An arginine on a helix of Doc, the death on curing toxin from Xanthomonadales, is where we begin. Its long side chain offers both a charged tip and a nonpolar stem, and our starting minibinder, 83 residues long, touches both. Every structure here is a model, and each gain, loss or tie is a computed estimate, not a measurement.

The target: MKIRYTRSAQQDLRDLLHYGLAHWPGTAVAFVTQLRARLESTLTQHPRAGRKGREKGTREFVLAGTRHIVVYLPPSESNPDVIVVRVLHGAQQWPEQTEEA

The starting binder: MSEYEEAAEDFDRALSLIIEVLTNPPEDEEQRERFRERIDEIIEILSALLERARSAKGGSRRERRTLARKIAATISQLRFQRQ

Predicted structure:
């Protein structure tokens, strides 16, 4: 079983890295790397973690100890890989700025 | 566009390259060698960019120093990832 990322999930992680570099530049890469490792560990141990997602075929879980929501496609008979579709940021880790800018 | 603004945009593009590499981890020894090569290529891009940010016209002095610190910190962290 491999864990793969869509372009949208990669963009979510890139945005997180950009945010982390603005707020904690010395640890931002490590933070993103650790978040990726933790979500992969969760999905390896529990490939159907969380609840049914908003999009058909997806599932969602909150990454333990954070407010990040991982949206993914679980393994199926035709595809044994897990596909991470989004990594959404929770409100408590959100700075008090808007998304428009 | 100012030299500072160009350097900041180039840094944003480098972030996308970093994420691409980090989301495609090596599965065998040959892929591990390619991973190291990709990290080294990104470090070269960032090293040249760091010098550009330090000498850039435009932006405030604080902005230029902040950008340079981000680039330098990223280089340092990527060297750790290279192992």
């Amino acid at each position: 079983m491999k864990i793969r990322y869509t372009r949208s999930a990669q963009q979510d992680l890139r945005d997180l890295l950009h945010y982390g570099l603005a707020h904690w530049p010395g640890t931002a890469v490590a933070f993103v790397t650790q978040l990726r490792a933790r979500l992969e560990s969760t999905l390896t141990q529990h490939p159907r973690a969380g609840r049914k997602g908003r999009e058909k075929g997806t599932r969602e879980f909150v990454l333990a100890g954070t407010r990040h929501i991982v949206v993914y496609l679980p393994p199926s008979e035709s595809n044994p890989d897990v596909i991470v579709v989004r990594v959404l940021h929770g409100a408590q880790q959100w700075p008090e700025q808007t998304e428009e800018a | 566009m100012s030299e500072y603004e160009e350097a900041a945009e180039d840094f944003d593009r480098a972030l996308s390259l970093i994420i691409e590499v980090l989301t495609n981890p090596p599965e065998d020894e040959e892929q591990r060698e390619r991973f190291r090569e990709r990290i080294d290529e990104i470090i070269e891009i960032l090293s040249a960019l760091l010098e550009r940010a330090r000498s850039a016209k435009g932006g405030s002095r604080r902005e230029r120093r902040t950008l340079a610190r981000k680039i330098a910190a990223t280089i340092s962290q990527l060297r750790f990832q290279r192992q």

That arginine is target Arg14, which forms a salt bridge with binder Asp12. The binder's first helix also lies along target Leu17, His18 and Leu21, while its third helix reaches the target loop from Pro25 to Thr27. All swaps are in the binder, and the starting design is our first running best.

## Design 1

Leu22Ala + Lys70Arg is expected to reduce affinity sharply. The contacts don't explain why: position 22 keeps its backbone hydrogen bond to target Arg36, and Arg70 rests more fully on target Leu21 and Ala22 than the lysine does.

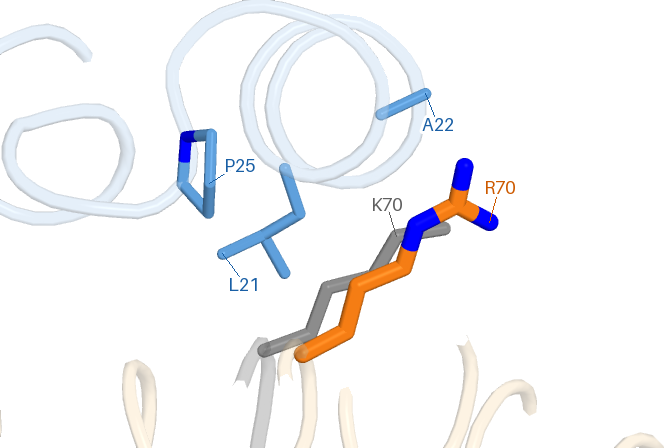
Lys70Arg near target Leu21, Ala22 and Pro25, with the old side chain gray, the new one orange and target residues blue. The close-ups each come from a single predicted structure, whose polar contacts are dashed; the description keeps to bonds found in a majority of the models.

## Design 2

With Ile19Gln + Pro25Trp + Gln77Met, predicted binding is greatly reduced, and no reliable pose emerges. In the running best, Ile19 nestles among target Gln10, Leu13, Arg14 and Leu17, binder Pro25 lies against target Arg36, and Gln77 hydrogen-bonds to the backbone of target Pro25, Val29 and Ala30. Methionine cannot replace those amide bonds, though any of the swaps could be responsible.

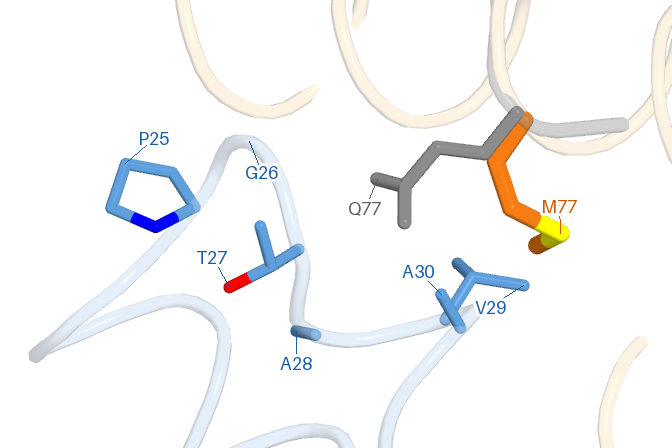
Gln77Met, laid onto the earlier pose, beside target Pro25 through Ala30.

## Design 3

Leu15Arg + Ala73Leu is predicted to be strongly deleterious, and the model cannot place the binder with confidence. Leu15 normally covers target Leu17, His18 and Leu21, a largely nonpolar patch that probably suits a charge poorly. Leucine at 73 also adds bulk where alanine meets target Pro25.

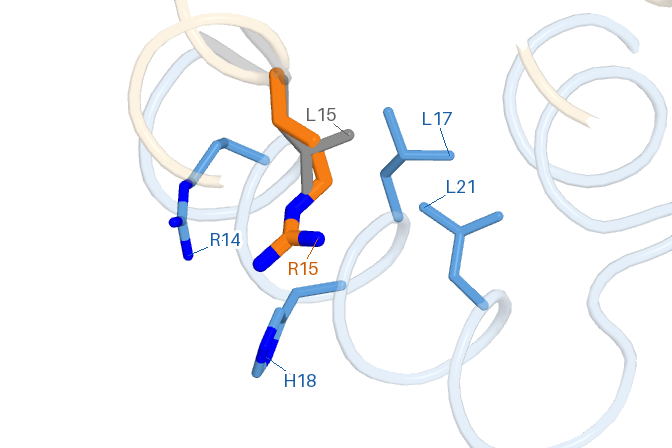
Leu15Arg, laid onto the earlier pose, with target Arg14, Leu17, His18 and Leu21.

## Design 4

For Asp12Thr + Ile19Val + Gln77Leu, predicted binding is much reduced. Thr12 gives up the salt bridge, Val19 no longer reaches target Gln10 or Leu13, and Leu77 touches only target Val29, with no hydrogen bonds. The pose shifts. Binder Lys70 gains a bond to the backbone of target Ala22, but packing against target Tyr5 and Arg36 is lost.

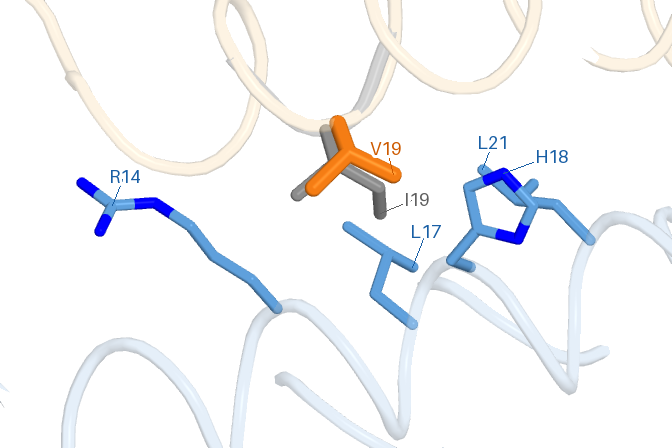
Ile19Val near target Arg14, Leu17, His18 and Leu21, with the old binder laid onto the new pose.

## Design 5

Glu6Arg + Ala48Asp + Thr66Lys is expected to enhance affinity, and becomes the running best. Positions 6 and 48 have no steady contact with the target before or after, and Lys66 only grazes target Ala22. The contacts leave this gain unexplained.

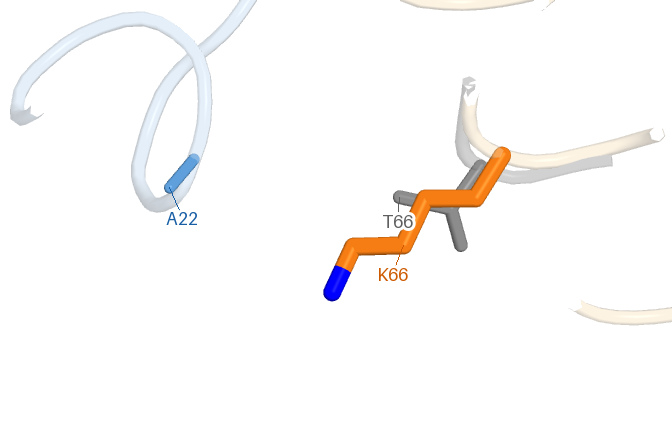
Thr66Lys beside target Ala22.

## Design 6

Phe11Tyr + Leu15Ala + Ala73Leu is predicted to be highly deleterious. Tyr11 still lies on target Leu21, and Leu73 adds target Gly26 to its contact with target Pro25. Ala15, however, keeps only target His18, letting go of Arg14, Leu17 and Leu21. That uncovered surface is a plausible cause.

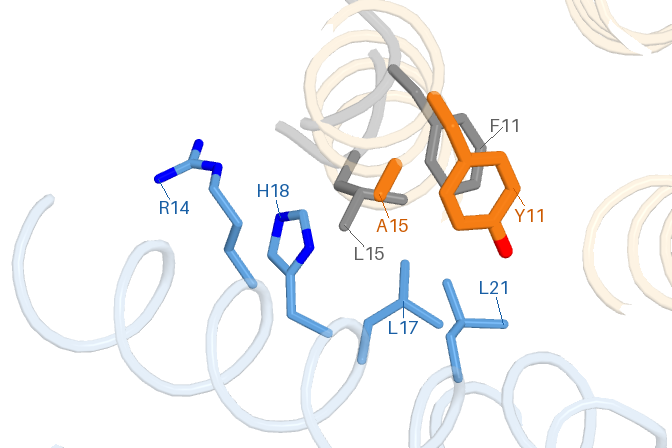
Leu15Ala and Phe11Tyr with target Arg14, Leu17, His18 and Leu21.

## Design 7

With Asp12Leu + Thr23Ile + Ser47Glu, predicted binding is improved, and we carry all three swaps forward. Leu12 trades the salt bridge for packing on target His18. Ile23 gives up threonine's hydrogen bond to target Gln10 and lies against target Tyr5, Gln10 and Arg36. Position 47 stays clear of the target. So the salt bridge is dispensable here, perhaps because exposed polar partners can turn to water while the new side chains bury nonpolar surface.

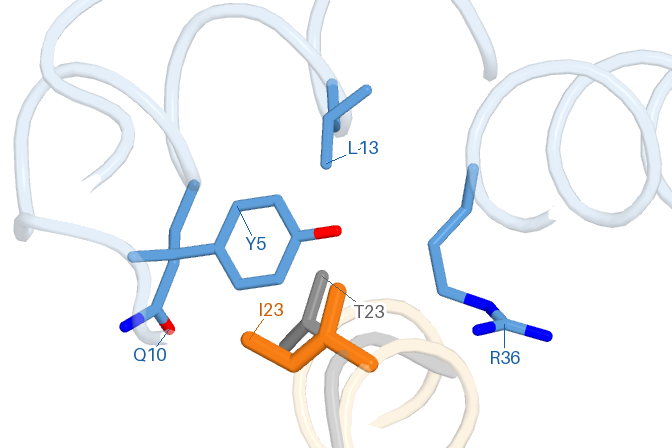
Thr23Ile among target Tyr5, Gln10, Leu13 and Arg36.

## Design 8

Leu12Thr + Ser16Tyr is expected to reduce affinity substantially. The shorter Thr12 leaves target His18 and just brushes target Arg14, while Tyr16 leans on that arginine in place of serine's hydrogen bond. Lost packing at 12 or too much bulk at 16 could account for the drop.

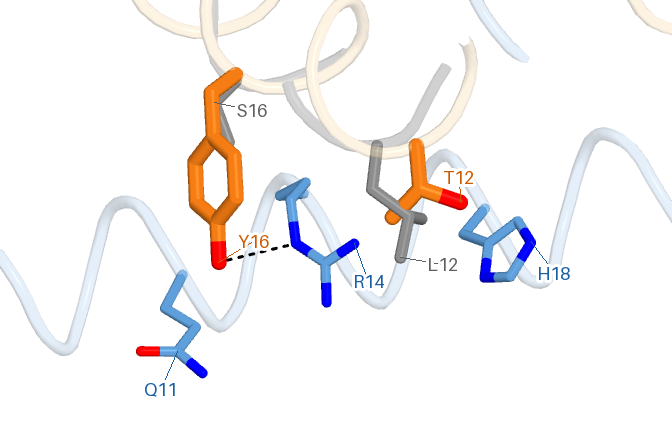
Ser16Tyr and Leu12Thr near target Gln11, Arg14 and His18.

## Design 9

Ser16Gly + Lys70Met is predicted to be beneficial, and takes over as the running best. Two hydrogen bonds disappear, from Ser16 to target Arg14 and from Lys70 to target His18. In return, Met70 spans target Leu21 and Ala22, and binder Phe11 gains contact with target His18. A flexible, uncharged chain plausibly suits this nonpolar patch, though we cannot separate its effect from the glycine's.

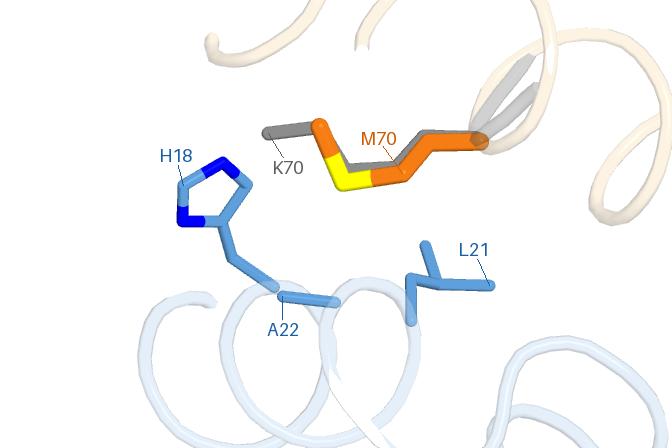
Lys70Met with target His18, Leu21 and Ala22.

## Design 10

Predicted binding is greatly reduced by Glu20Tyr + Met70Leu + Gln77Tyr. Position 20 hardly meets target Gln10 either way, and Leu70 keeps target Leu21 but misses Ala22. Tyr77 rests on target Val29 and Ala30 without glutamine's bonds to the target backbone, and binder Gln81 loses target Val29. The third helix seems to lose its grip at several points.

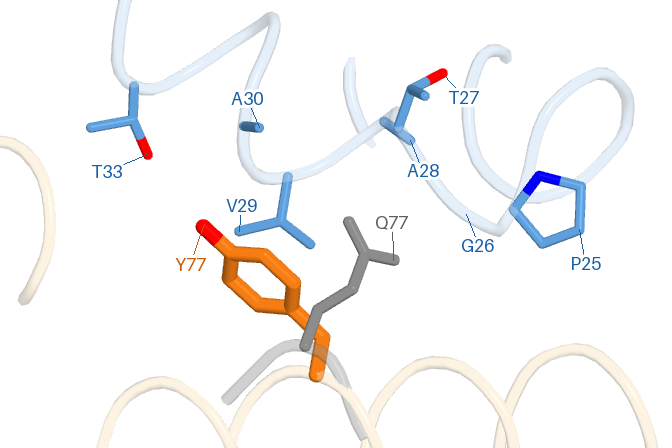
Gln77Tyr beside target Pro25 through Ala30 and Thr33.

## Design 11

Ile19Asp + Ile23Asp + Lys66Val is expected to reduce affinity severely, leaving no trustworthy pose. Lys66 has little contact to lose, but the two isoleucines cover the target from Tyr5 to Leu17. Even with arginines nearby, shielding two carboxylates from water there is probably costly.

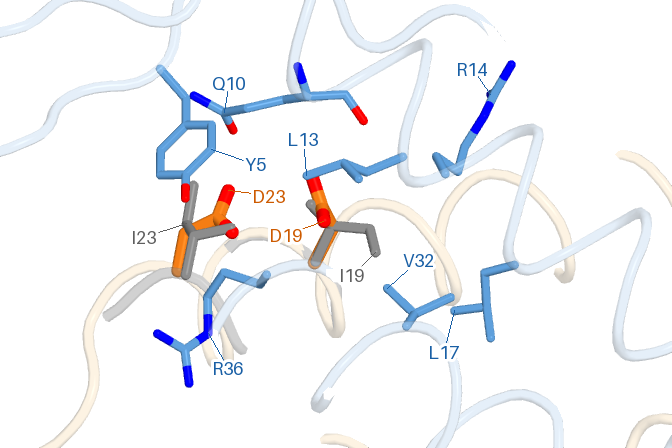
Ile19Asp and Ile23Asp, laid onto the earlier pose, near target Tyr5, Gln10, Leu13, Arg14, Leu17 and Arg36.

## Design 12

Leu12Met + Leu15Lys + Leu22Arg is predicted to be strongly deleterious, and the binder's placement becomes uncertain. Lysine brings a charge to the patch around target Leu17 and Leu21, and Arg22 would sit near target Arg36, where like charges may repel. Methionine's effect on the contact with target His18 is unknown.

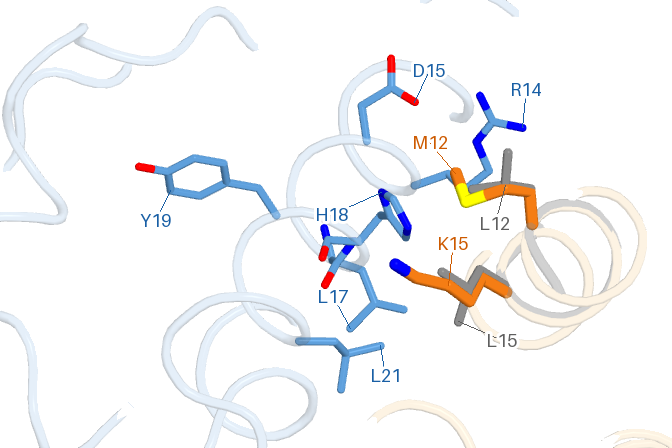
Leu15Lys and Leu12Met, laid onto the earlier pose, with target Arg14, Leu17, His18 and Leu21.

## Design 13

With Glu20Gln + Ile23Tyr + Met70Ser, predicted binding is far lower and no dependable pose is found. Glu20 makes only a glancing contact to begin with. Tyrosine may be too large for the space between target Tyr5, Gln10 and Arg36, and serine too short to cover target Leu21 and Ala22.

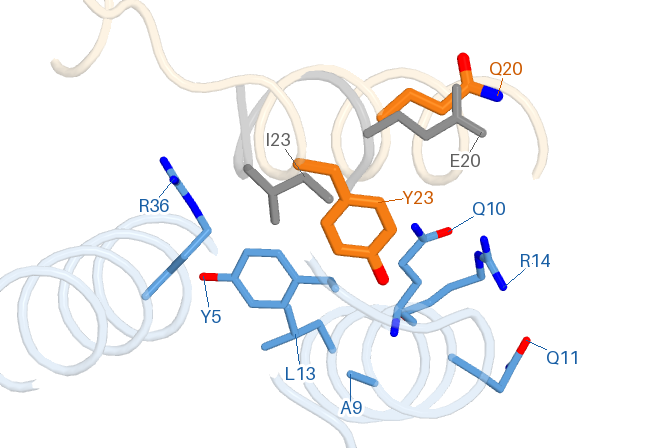
Ile23Tyr and Glu20Gln near target Tyr5, Gln10, Leu13, Arg14 and Arg36.

## Design 14

Leu22Phe + Ile23Lys + Pro25Tyr is expected to reduce affinity markedly, and the model settles on no convincing complex. All three original residues contact target Arg36. Two aromatic rings and a positive charge may crowd and repel it, and replacing proline could also reshape the binder's loop.

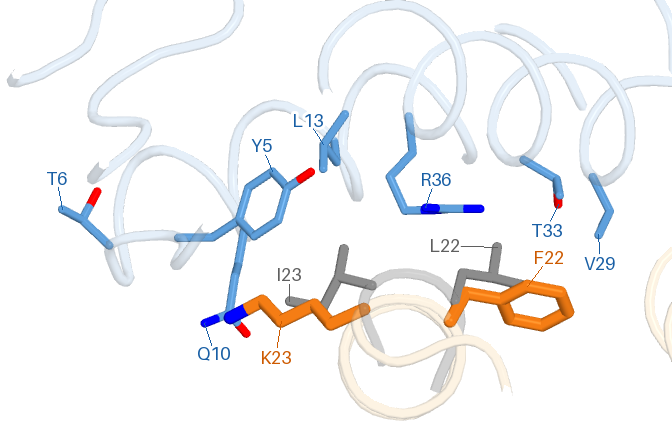
Ile23Lys and Leu22Phe, laid onto the earlier pose, near target Tyr5, Gln10, Val29, Thr33 and Arg36.

## Design 15

Leu15Ile + Glu20Gln is predicted to be neutral, so the running best stands. Ile15 meets the same four target residues as leucine, which suggests that nonpolar bulk matters more here than exact branching. Gln20 gains a hydrogen bond to target Gln10, while Ile19 loses its contact with that residue and Ile23 loses target Arg36. These changes may cancel.

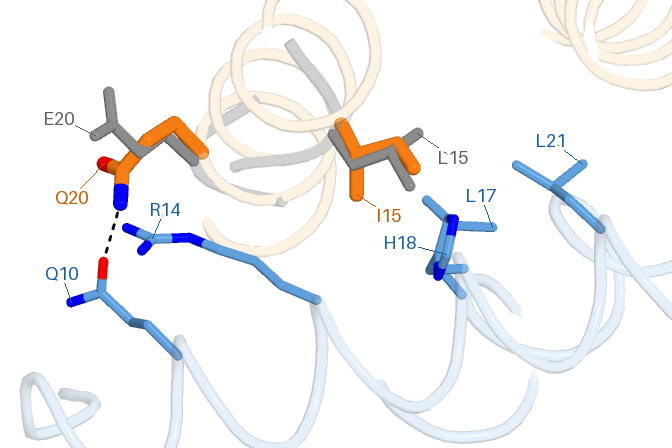
Leu15Ile and Glu20Gln with target Gln10, Arg14, Leu17, His18 and Leu21.

## Design 16

For Leu15Ile + Ile19Gly + Leu22Ile, predicted binding is heavily reduced, with no credible pose. We have just seen Ile15 tolerated, so suspicion falls on the other two swaps. Glycine removes the side chain that fits against target Gln10, Leu13, Arg14 and Leu17, and may loosen the helix. Isoleucine at 22 could disturb the backbone bond to target Arg36.

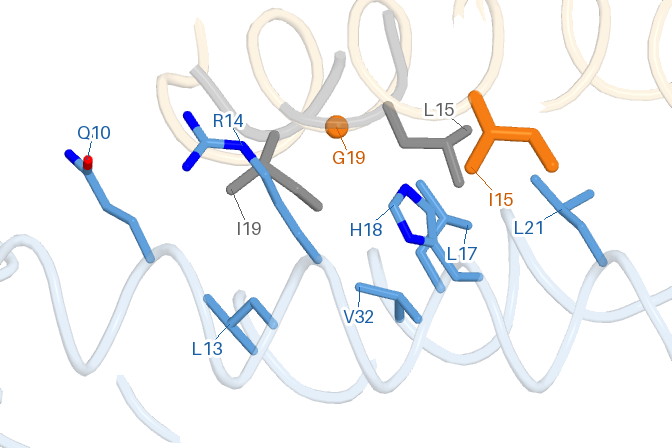
Leu15Ile and Ile19Gly, laid onto the earlier pose, near target Gln10, Leu13, Arg14, Leu17, His18 and Leu21.

## What the target wants

The overall best is design 9, which carries Glu6Arg + Asp12Leu + Ser16Gly + Thr23Ile + Ser47Glu + Ala48Asp + Thr66Lys + Lys70Met. Its interface is modelled with confidence, and its predicted binding is far better than the starting binder's.

Its sequence: MSEYERAAEDFLRALGLIIEVLINPPEDEEQRERFRERIDEIIEILEDLLERARSAKGGSRRERRKLARMIAATISQLRFQRQ

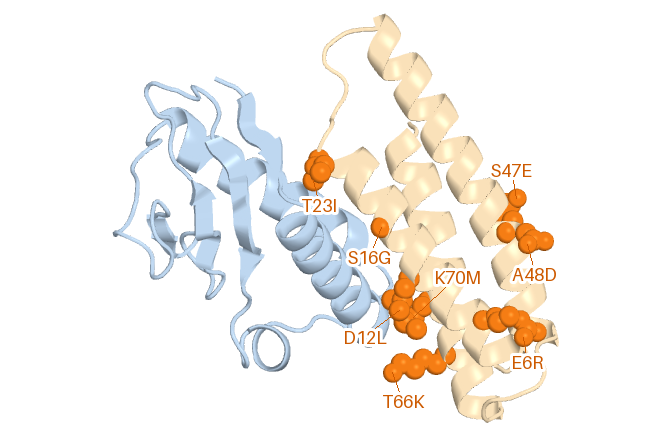
The final complex, with the target pale blue, the binder pale orange and side chains that differ from the start as orange spheres.

Because the swaps come in groups, the lesson for any one position is an inference. The predictions favor a continuous nonpolar face on the binder's first helix. Phe11 and Leu12 cover target His18, and leucine or isoleucine at 15 spans target Arg14 to Leu21. Ile18 meets target Leu17, Ile19 fits against target Leu13 and its neighbors, and Ile23 sits between target Tyr5, Gln10 and Arg36. Binder Leu22 and Pro25 flank that last arginine and are best kept.

On the third helix, the predictions favor methionine at 70 over target Leu21 and Ala22, a small alanine at 73 against target Pro25, and glutamine at 77, whose amide bonds to the backbone of target Pro25, Ala28 and Val29.

They argue against charges at binder positions 15, 19, 22 and 23, against shrinking 15 or 19, against aromatic rings at 22, 23 and 25, and against losing the amide at 77. The salt bridge to target Arg14 can go, provided the nonpolar surface around it stays covered.